# Side-chain requirements of a minibinder against toluene-4-monooxygenase system protein D

The target was bacterial toluene-4-monooxygenase system protein D.

Target sequence: MSTAEPIADPVGPVLQVGEVARAVADAAVTDNPGCRVDIRDRGSYVRVEVEGGECVLRRETIAEELGRPFKMSELELIMPSFVGRIETGGDVFRFYLGTSARKEASS

Starting binder sequence: QYYFYGFMDRLIRFYKNLKEQGQKDLKKVMEDFVRDNRGSRNFNFSPEEMPERLRDYIREVEEKLKSASGEERKLLEEKLSIAKDFLRVVEQ

Folding the sequences together gives this model.
């Protein structure tokens, strides 16, 4: 039996463990206000999952958590997988549900 | 965007990094990764489609190897080795 509430419609990256993965996990909380964020450590990698079918990760937030400049290409280097579909850019990565139904929660 | 080849590049980099860090049981990590992503909403990793896509990828790498030399050949041989190991895990 589950000891915690399961999150609904999880999306987000699967990342090689390390300083960038930790910074991304922290950024996920900051960049997705009001959403539950579930961090699952699998030893060699970590799953960062945001409830509600949308996960926004901002370069600016990740850089702040790292204490140094950051390029989103650094995230791609350590991301063997992700849940959902991805929209990439130099300033923002967005993970979202991309099956036959679109579930985007408004505020 | 070319999702499967991008996925393979990231997967190969991930496993190369694990080997370089001294991971002794790479097969177990591959097995856990496949299990952890089977049936998920991970659209870049579909267990039903994965064997066919991996075989296509392997065929393309093998074709490129026919005319490759030097560092390019070494890279392709490493990609091939990892992709074949991953395929065996996916098929079991």
């Amino acid at each position: 039996m589950s000891t915690a509430e399961p999150i609904a419609d999880p999306v987000g990256p699967v990342l090689q463990v390390g300083e960038v993965a930790r910074a991304v996990a922290d950024a996920a909380v900051t960049d997705n206000p009001g959403c539950r964020v579930d961090i699952r450590d699998r030893g060699s990698y970590v799953r960062v999952e945001v409830e509600g079918g949308e996960c926004v990760l901002r370069r600016e937030t990740i850089a702040e958590e790292l204490g140094r400049p950051f390029k989103m290409s650094e995230l791609e280097l350590i991301m063997p997988s992700f849940v959902g579909r991805i929209e990439t850019g130099g300033d923002v990565f967005r993970f979202y549900l991309g099956t036959s139904a679109r579930k985007e929660a408004s505020s | 965007q070319y999702y499967f080849y991008g996925f393979m590049d990231r997967l190969i980099r991930f496993y190369k990094n694990l080997k370089e860090q001294g991971q002794k049981d790479l097969k177990k990590v591959m097995e856990d990764f496949v299990r952890d992503n089977r049936g998920s909403r991970n659209f870049n990793f579909s267990p039903e489609e994965m064997p066919e896509r991996l075989r296509d990828y392997i065929r393309e790498v093998e074709e490129k190897l026919k005319s490759a030399s030097g560092e390019e050949r070494k890279l392709l041989e490493e990609k091939l080795s990892i992709a074949k190991d991953f395929l065996r895990v996916v098929e079991q």

All structures and effects on binding described here were computed rather than measured.

## The first helix and its neighbours

The first mutant introduced F14I+Q23R into the starting binder, which served as the reference. Binder F14, in the first helix, lay against target Q16, S44, Y45 and P80, while loop residue Q23 grazed target S44. Predicted affinity fell sharply, and the mutant could not be placed reliably on the target. Isoleucine may have covered less of this surface than the flat ring, although neither substitution was tested alone.

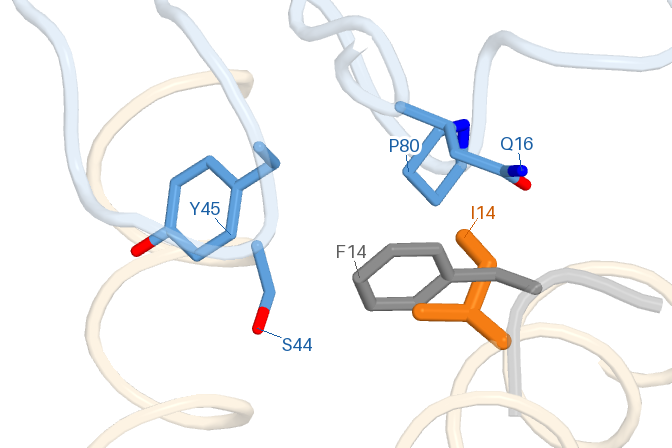
F14I is overlaid on the reference pose, with the old side chain in gray, the new one in orange and target Q16, S44, Y45 and P80 in blue. These views use one predicted model apiece and draw its polar contacts as dashes; the description keeps to bonds found in a majority of the models.

R10N+F14V+R41E+N42L changed the same ring together with binder R10, which hydrogen-bonded to the backbone of target M79. In the loop after the second helix, binder R41 brushed target D9, V83 and G84, and N42 hydrogen-bonded to target S81. The combination was predicted to be very harmful. No dependable complex emerged, perhaps because nonpolar surface and hydrogen bonds were given up together.

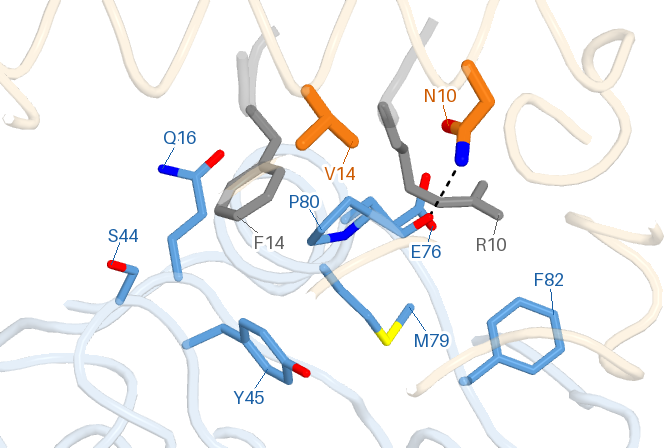
F14V and R10N are shown with target Q16, Y45, M79 and P80.

N17R+F33Y involved both interface helices: binder N17 hydrogen-bonded to target Q16, and binder F33 rested on target Y45, P80 and S81. This mutant was expected to be a much weaker binder. Its placement was uncertain, but either the longer arginine or the added hydroxyl could have been hard to accommodate.

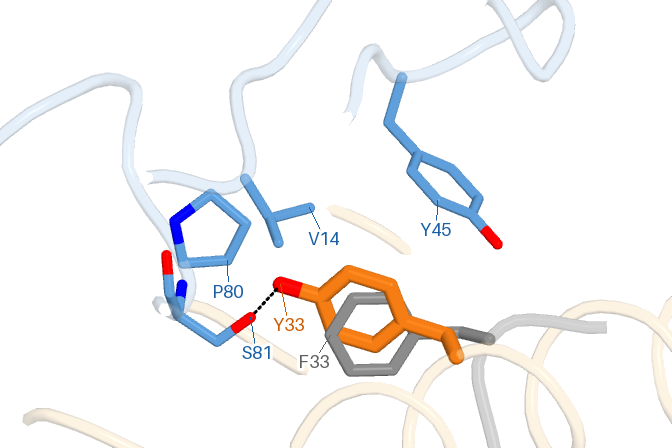
F33Y is shown with target V14, Y45, P80 and S81.

F14V+N17L+L18A+R41E revisited binder F14, N17 and R41 and shortened L18, which touched target S44. Predicted binding was greatly reduced, and the new contacts were unresolved. The smaller side chains plausibly thinned the helix face, and leucine could not have reproduced the asparagine's hydrogen bond to target Q16.

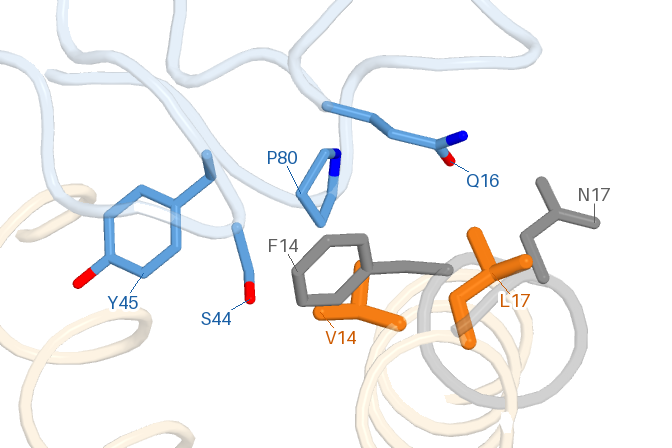
F14V and N17L are overlaid beside target Q16, S44, Y45 and P80.

## The two helices and the central loop

Y3L+R10V+F14V+D36W altered binder R10 and F14, along with Y3, which had no stable contact, and D36. This second-helix aspartate formed salt bridges with target R42 and R47 and a hydrogen bond with target Y45. The set was predicted to be highly harmful, and it yielded no trustworthy binding mode. A bulky, neutral tryptophan seemed ill suited to the arginines, though its share of the loss was unknown.

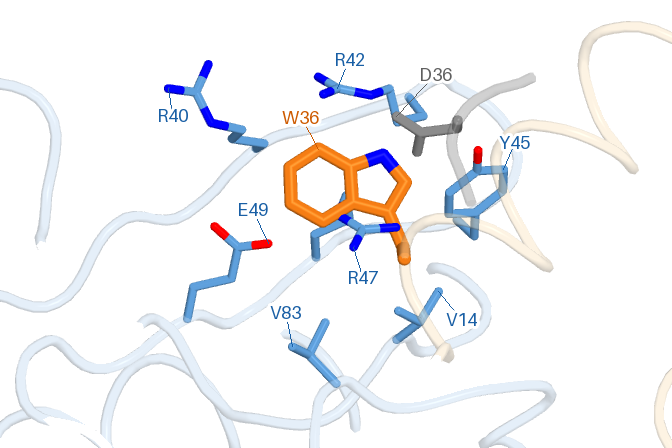
D36W is overlaid beside target R42, Y45 and R47.

F14M+F33A replaced both binder rings that met target Y45 and P80. Predicted affinity dropped steeply, with no well-defined complex. A flexible methionine and a small alanine probably offered a poor match for tyrosine and proline, which often associate with aromatic faces.

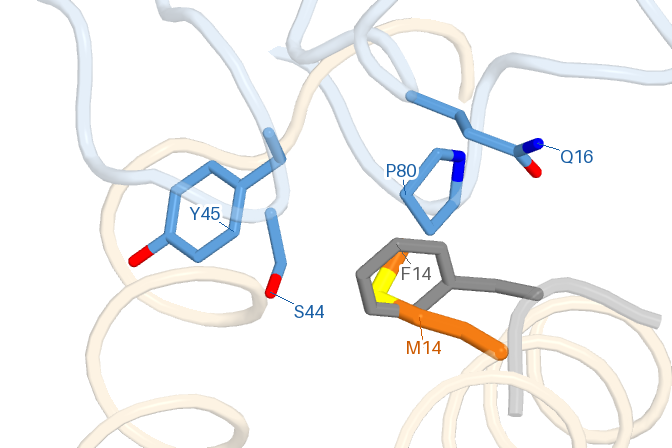
F14M is overlaid beside target Q16, S44, Y45 and P80.

R10L+F14Y removed the binder's hydrogen-bond donor to target M79 and added a hydroxyl to the ring beside target Y45. The mutant was expected to be a weaker binder. Its position was also uncertain, but retaining a six-membered ring may explain why the loss was milder than in the preceding mutants.

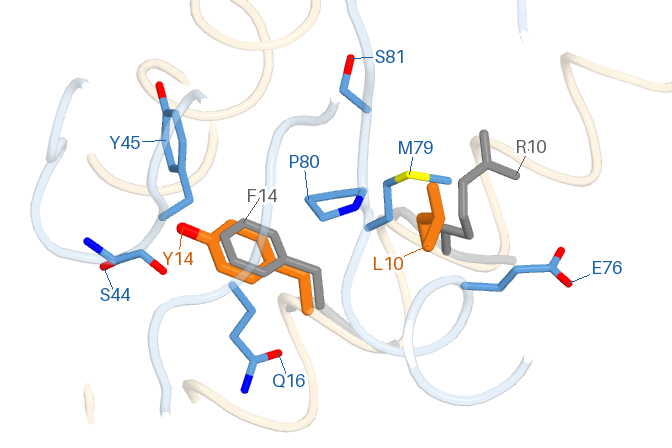
F14Y and R10L are overlaid beside target Q16, Y45, M79 and P80.

In L18F+V29I+R41K+F43I, the original binder L18 and V29 both touched target S44, R41 skimmed the surface, and F43 leaned on target G84 and R85. Predicted binding was strongly reduced, although each substitution kept its broad chemical character. Without a reliable structure, crowding around target S44 by the enlarged side chains remained only a possibility.

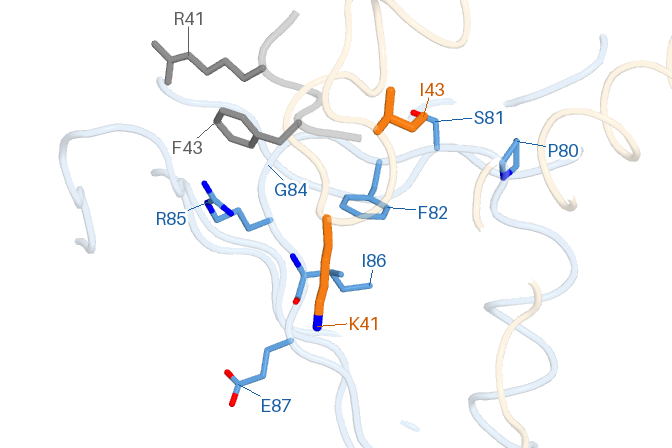
R41K and F43I are overlaid beside target F82, G84 and R85.

F14W+V29L enlarged two binder residues that bordered target S44 from different helices. The pair was predicted to be very harmful. No convincing arrangement was found, suggesting that this site had little room for added bulk.

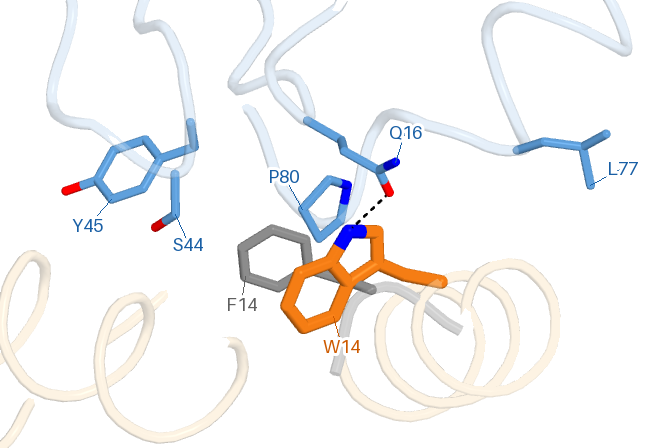
F14W is shown with target Q16, S44, Y45 and P80.

R10Q+R13K+F14A+P47L combined changes at binder R10 and F14 with others at R13, which lay along target L77, and P47, which had no lasting contact. Predicted affinity fell a long way, and the interface could not be resolved. Stripping away the ring while shortening nearby side chains was a likely contributor.

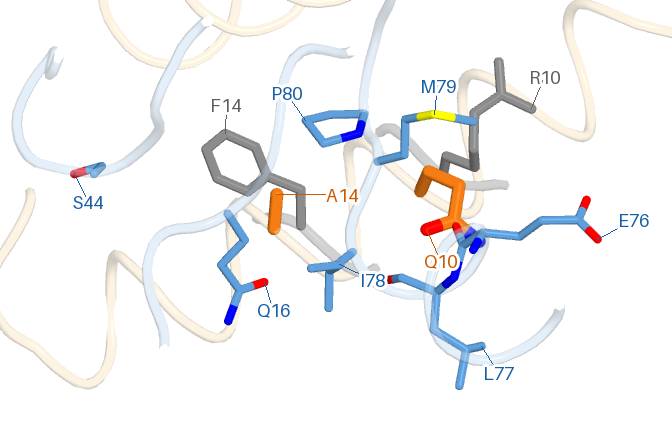
R10Q and F14A are overlaid beside target Q16, L77, M79 and P80.

Y15L+F45W changed a first-helix residue and a loop residue of the binder, neither in steady contact with the target. Predicted binding was reduced, and the mutant's placement was unreliable. Direct contacts did not explain this result.

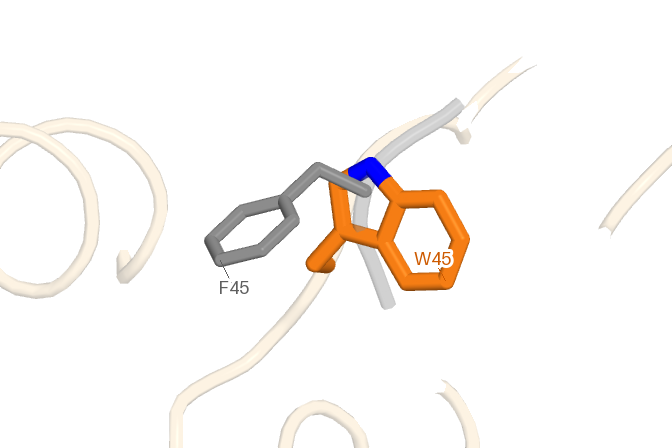
F45W is shown with no target residue near enough to be drawn.

F14Y+D36S+F43V+N44G altered the binder's F14 ring, its salt-bridging D36, and loop residues F43 and N44, which met target G84 and R85, and target F82, respectively. A far weaker binder was expected, and no credible complex formed. Since the other F14Y mutant had fared less badly, the lost charge or the trimmed loop may have added to the cost.

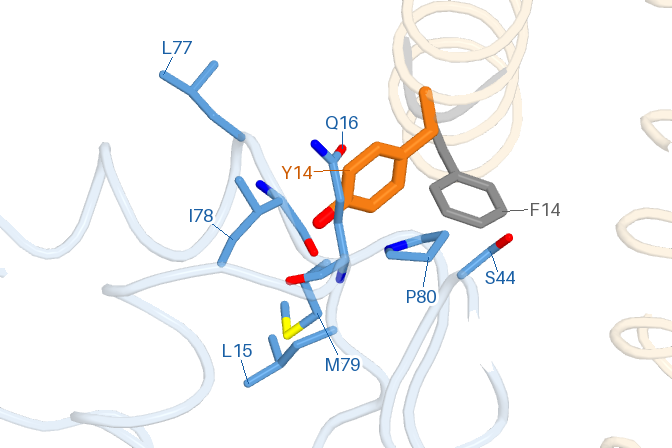
F14Y is overlaid beside target Q16, S44, L77 and P80.

## The N-terminal segment, loops and first helix

Y2F+Q23E removed a hydroxyl from binder Y2, which had no persistent contact, and placed a charge at Q23, on the fringe of target S44. Predicted affinity rose substantially, and this mutant became the reference. The binder shifted, with F2 settling against target M72, S73, G89 and G90. Binder R10 now rested on target P80 instead of M79, R41 approached the like-charged target R85, and L18 and F43 lost their hold on target S44 and G84, respectively. Easier burial of a ring without a hydroxyl was a plausible cause, but Q23E could also have contributed.

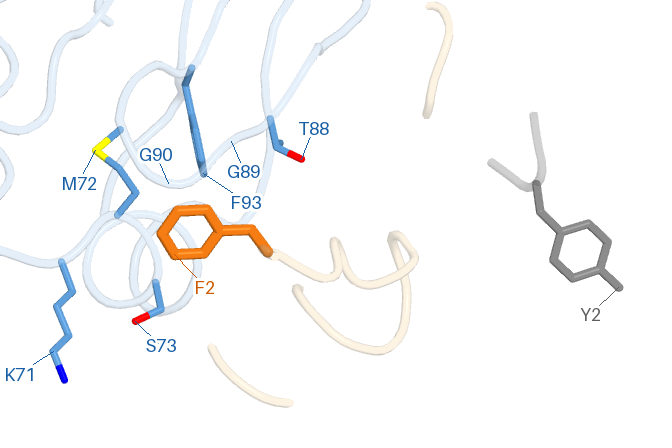
Y2F is shown in the mutant's pose with target M72, S73, G89 and G90.

Y3F+F43Y made opposite exchanges at binder Y3, which brushed target E76, and F43, which now had no stable partner. The pair was predicted to be helpful and was carried forward. Binder F3 made no lasting contact, whereas Y43 hydrogen-bonded to the backbone of target P80. Binder R13 also gained a hydrogen bond to the backbone of target E76, and N42 lost its packing against target F82. The new hydroxyl may have secured the loop, although its effect was not isolated.

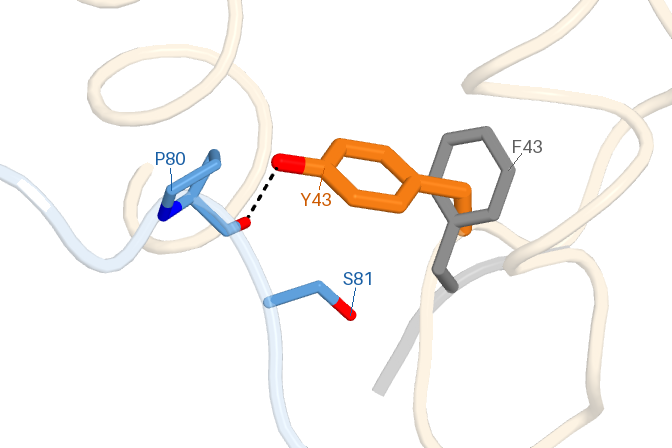
F43Y is shown with target P80 and S81.

R10Q+L18K was made on this reference, where binder R10 formed a salt bridge with target E76, hydrogen-bonded to the M79 backbone and lay against P80. Binder L18 only grazed target S44. Predicted binding was severely reduced, leaving no reliable model of the contacts. Glutamine may have lacked the reach or charge of arginine, or lysine may have been unsuitable in place of a nonpolar residue.

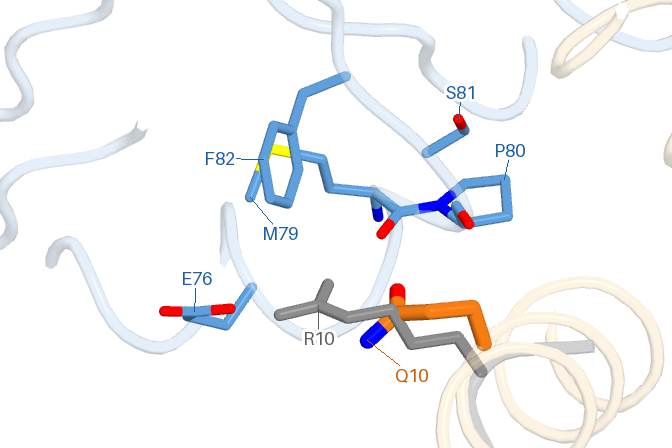
R10Q is overlaid beside target E76, M79 and P80.

F7P+S40N+R41A+R59A replaced binder F7, which touched target F82, and R41, which sat against the positively charged target R85. Binder S40 and R59 had no steady partners. The mutant was expected to be a stronger binder and became the reference.

Binder N40 now met target V83, and A41 fitted against target S81 and F82, while P7 and A59 made no stable contact. Binder F4 reached target F82, and Y43 closed on target S81. Binder R10 exchanged its bonds to target E76 and M79 for one to the P80 backbone, and binder N42 lost a hydrogen bond to the backbone of target F82. Relief of charge repulsion and a closer-fitting loop were reasonable explanations, though no single substitution could be credited.

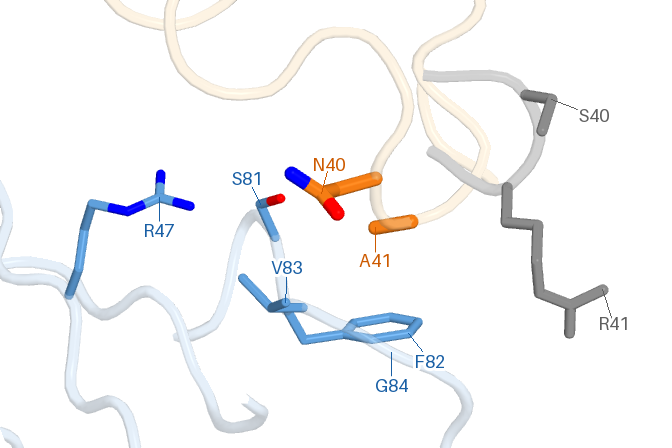
R41A and S40N are shown in the mutant's pose with target S81, F82 and V83.

F2E+F14V exchanged binder F2, by now lying on target T88 and F93, and F14, still against target Q16, Y45 and P80. Predicted affinity fell markedly. Binder E2 had no steady contact, and V14 no longer reached target Y45. Binder F3 took over target F82 and I86 from F4 and also met target M79, while binder E23 lost a hydrogen bond to target S44. Glutamate probably suited the largely nonpolar patch poorly, and valine appeared too short to replace the ring.

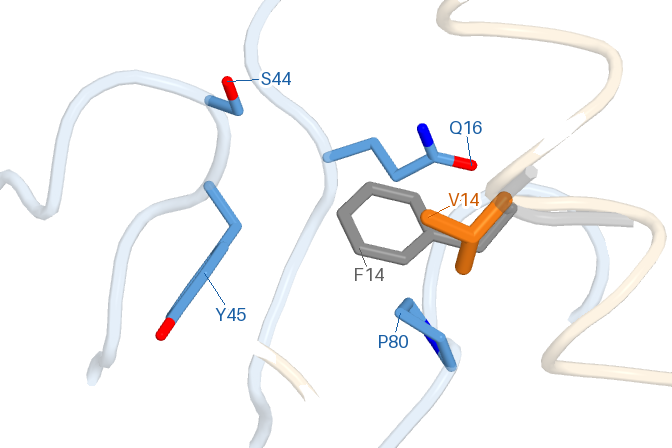
F14V is shown with target Q16, S44, Y45 and P80.

R13V+A41G shortened binder R13, which rested on target L77, and A41, which adjoined target S81 and F82. The pair was predicted to be very harmful. Binder V13 scarcely reached target L77, and D36 lost its packing against target R47, although binder G41 formed a backbone hydrogen bond with target F82. Lost side-chain contact and a more flexible loop may have outweighed that bond.

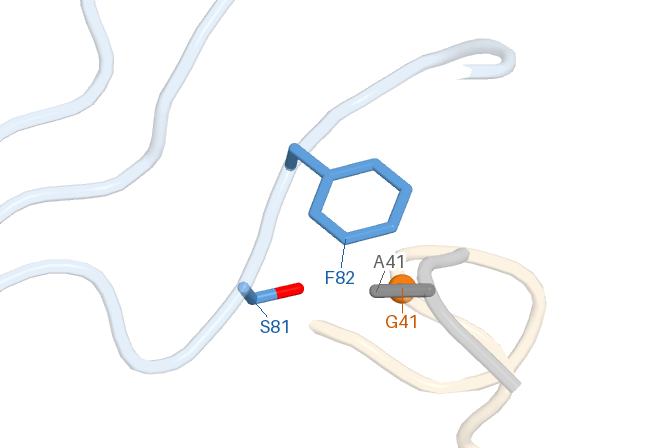
A41G is shown with target S81 and F82.

## The interface as a whole

The best design combined Y2F+Q23E, Y3F+F43Y and F7P+S40N+R41A+R59A. Its predicted binding was greatly improved over the start, and its interface was modelled with confidence.

Final binder sequence: QFFFYGPMDRLIRFYKNLKEQGEKDLKKVMEDFVRDNRGNANYNFSPEEMPERLRDYIAEVEEKLKSASGEERKLLEEKLSIAKDFLRVVEQ

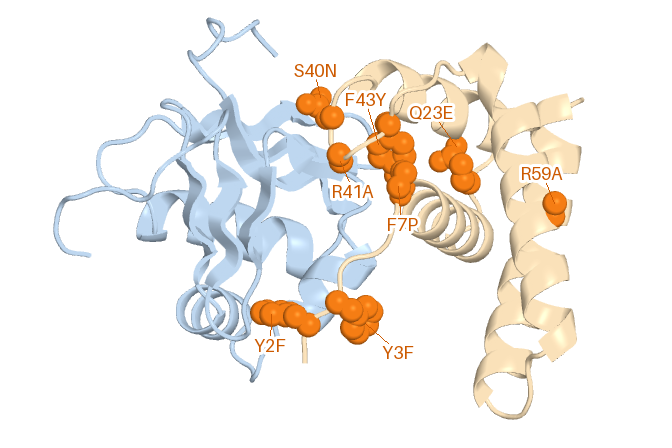
The final complex is shown with the target in pale blue, the binder in pale orange and the side chains that differ from the start as orange spheres.

The predictions favored phenylalanines at binder positions 14 and 33, both against target Y45 and P80. Around them, the preferred design kept an acidic D36 for target R42 and R47, amides at N17 for target Q16 and at N37 for target R47 and S81, and long arginines at 10 and 13 for target P80 and L77. At the N-terminus, nonpolar rings at binder 2 and 4 covered target T88 and F93, and F82 and I86, respectively. In the binder's loops, the predictions favored N40, a small neutral A41 and a hydrogen-bonding Y43 along target P80 to V83, with E23 beside target S44.

They disfavored every mutant that replaced binder R10, R13, F14, N17, L18, F33 or D36, as well as those with more bulk at position 29, a charge at 2 or glycine at 41. Because substitutions were always made in groups, these preferences remained inferences about individual positions.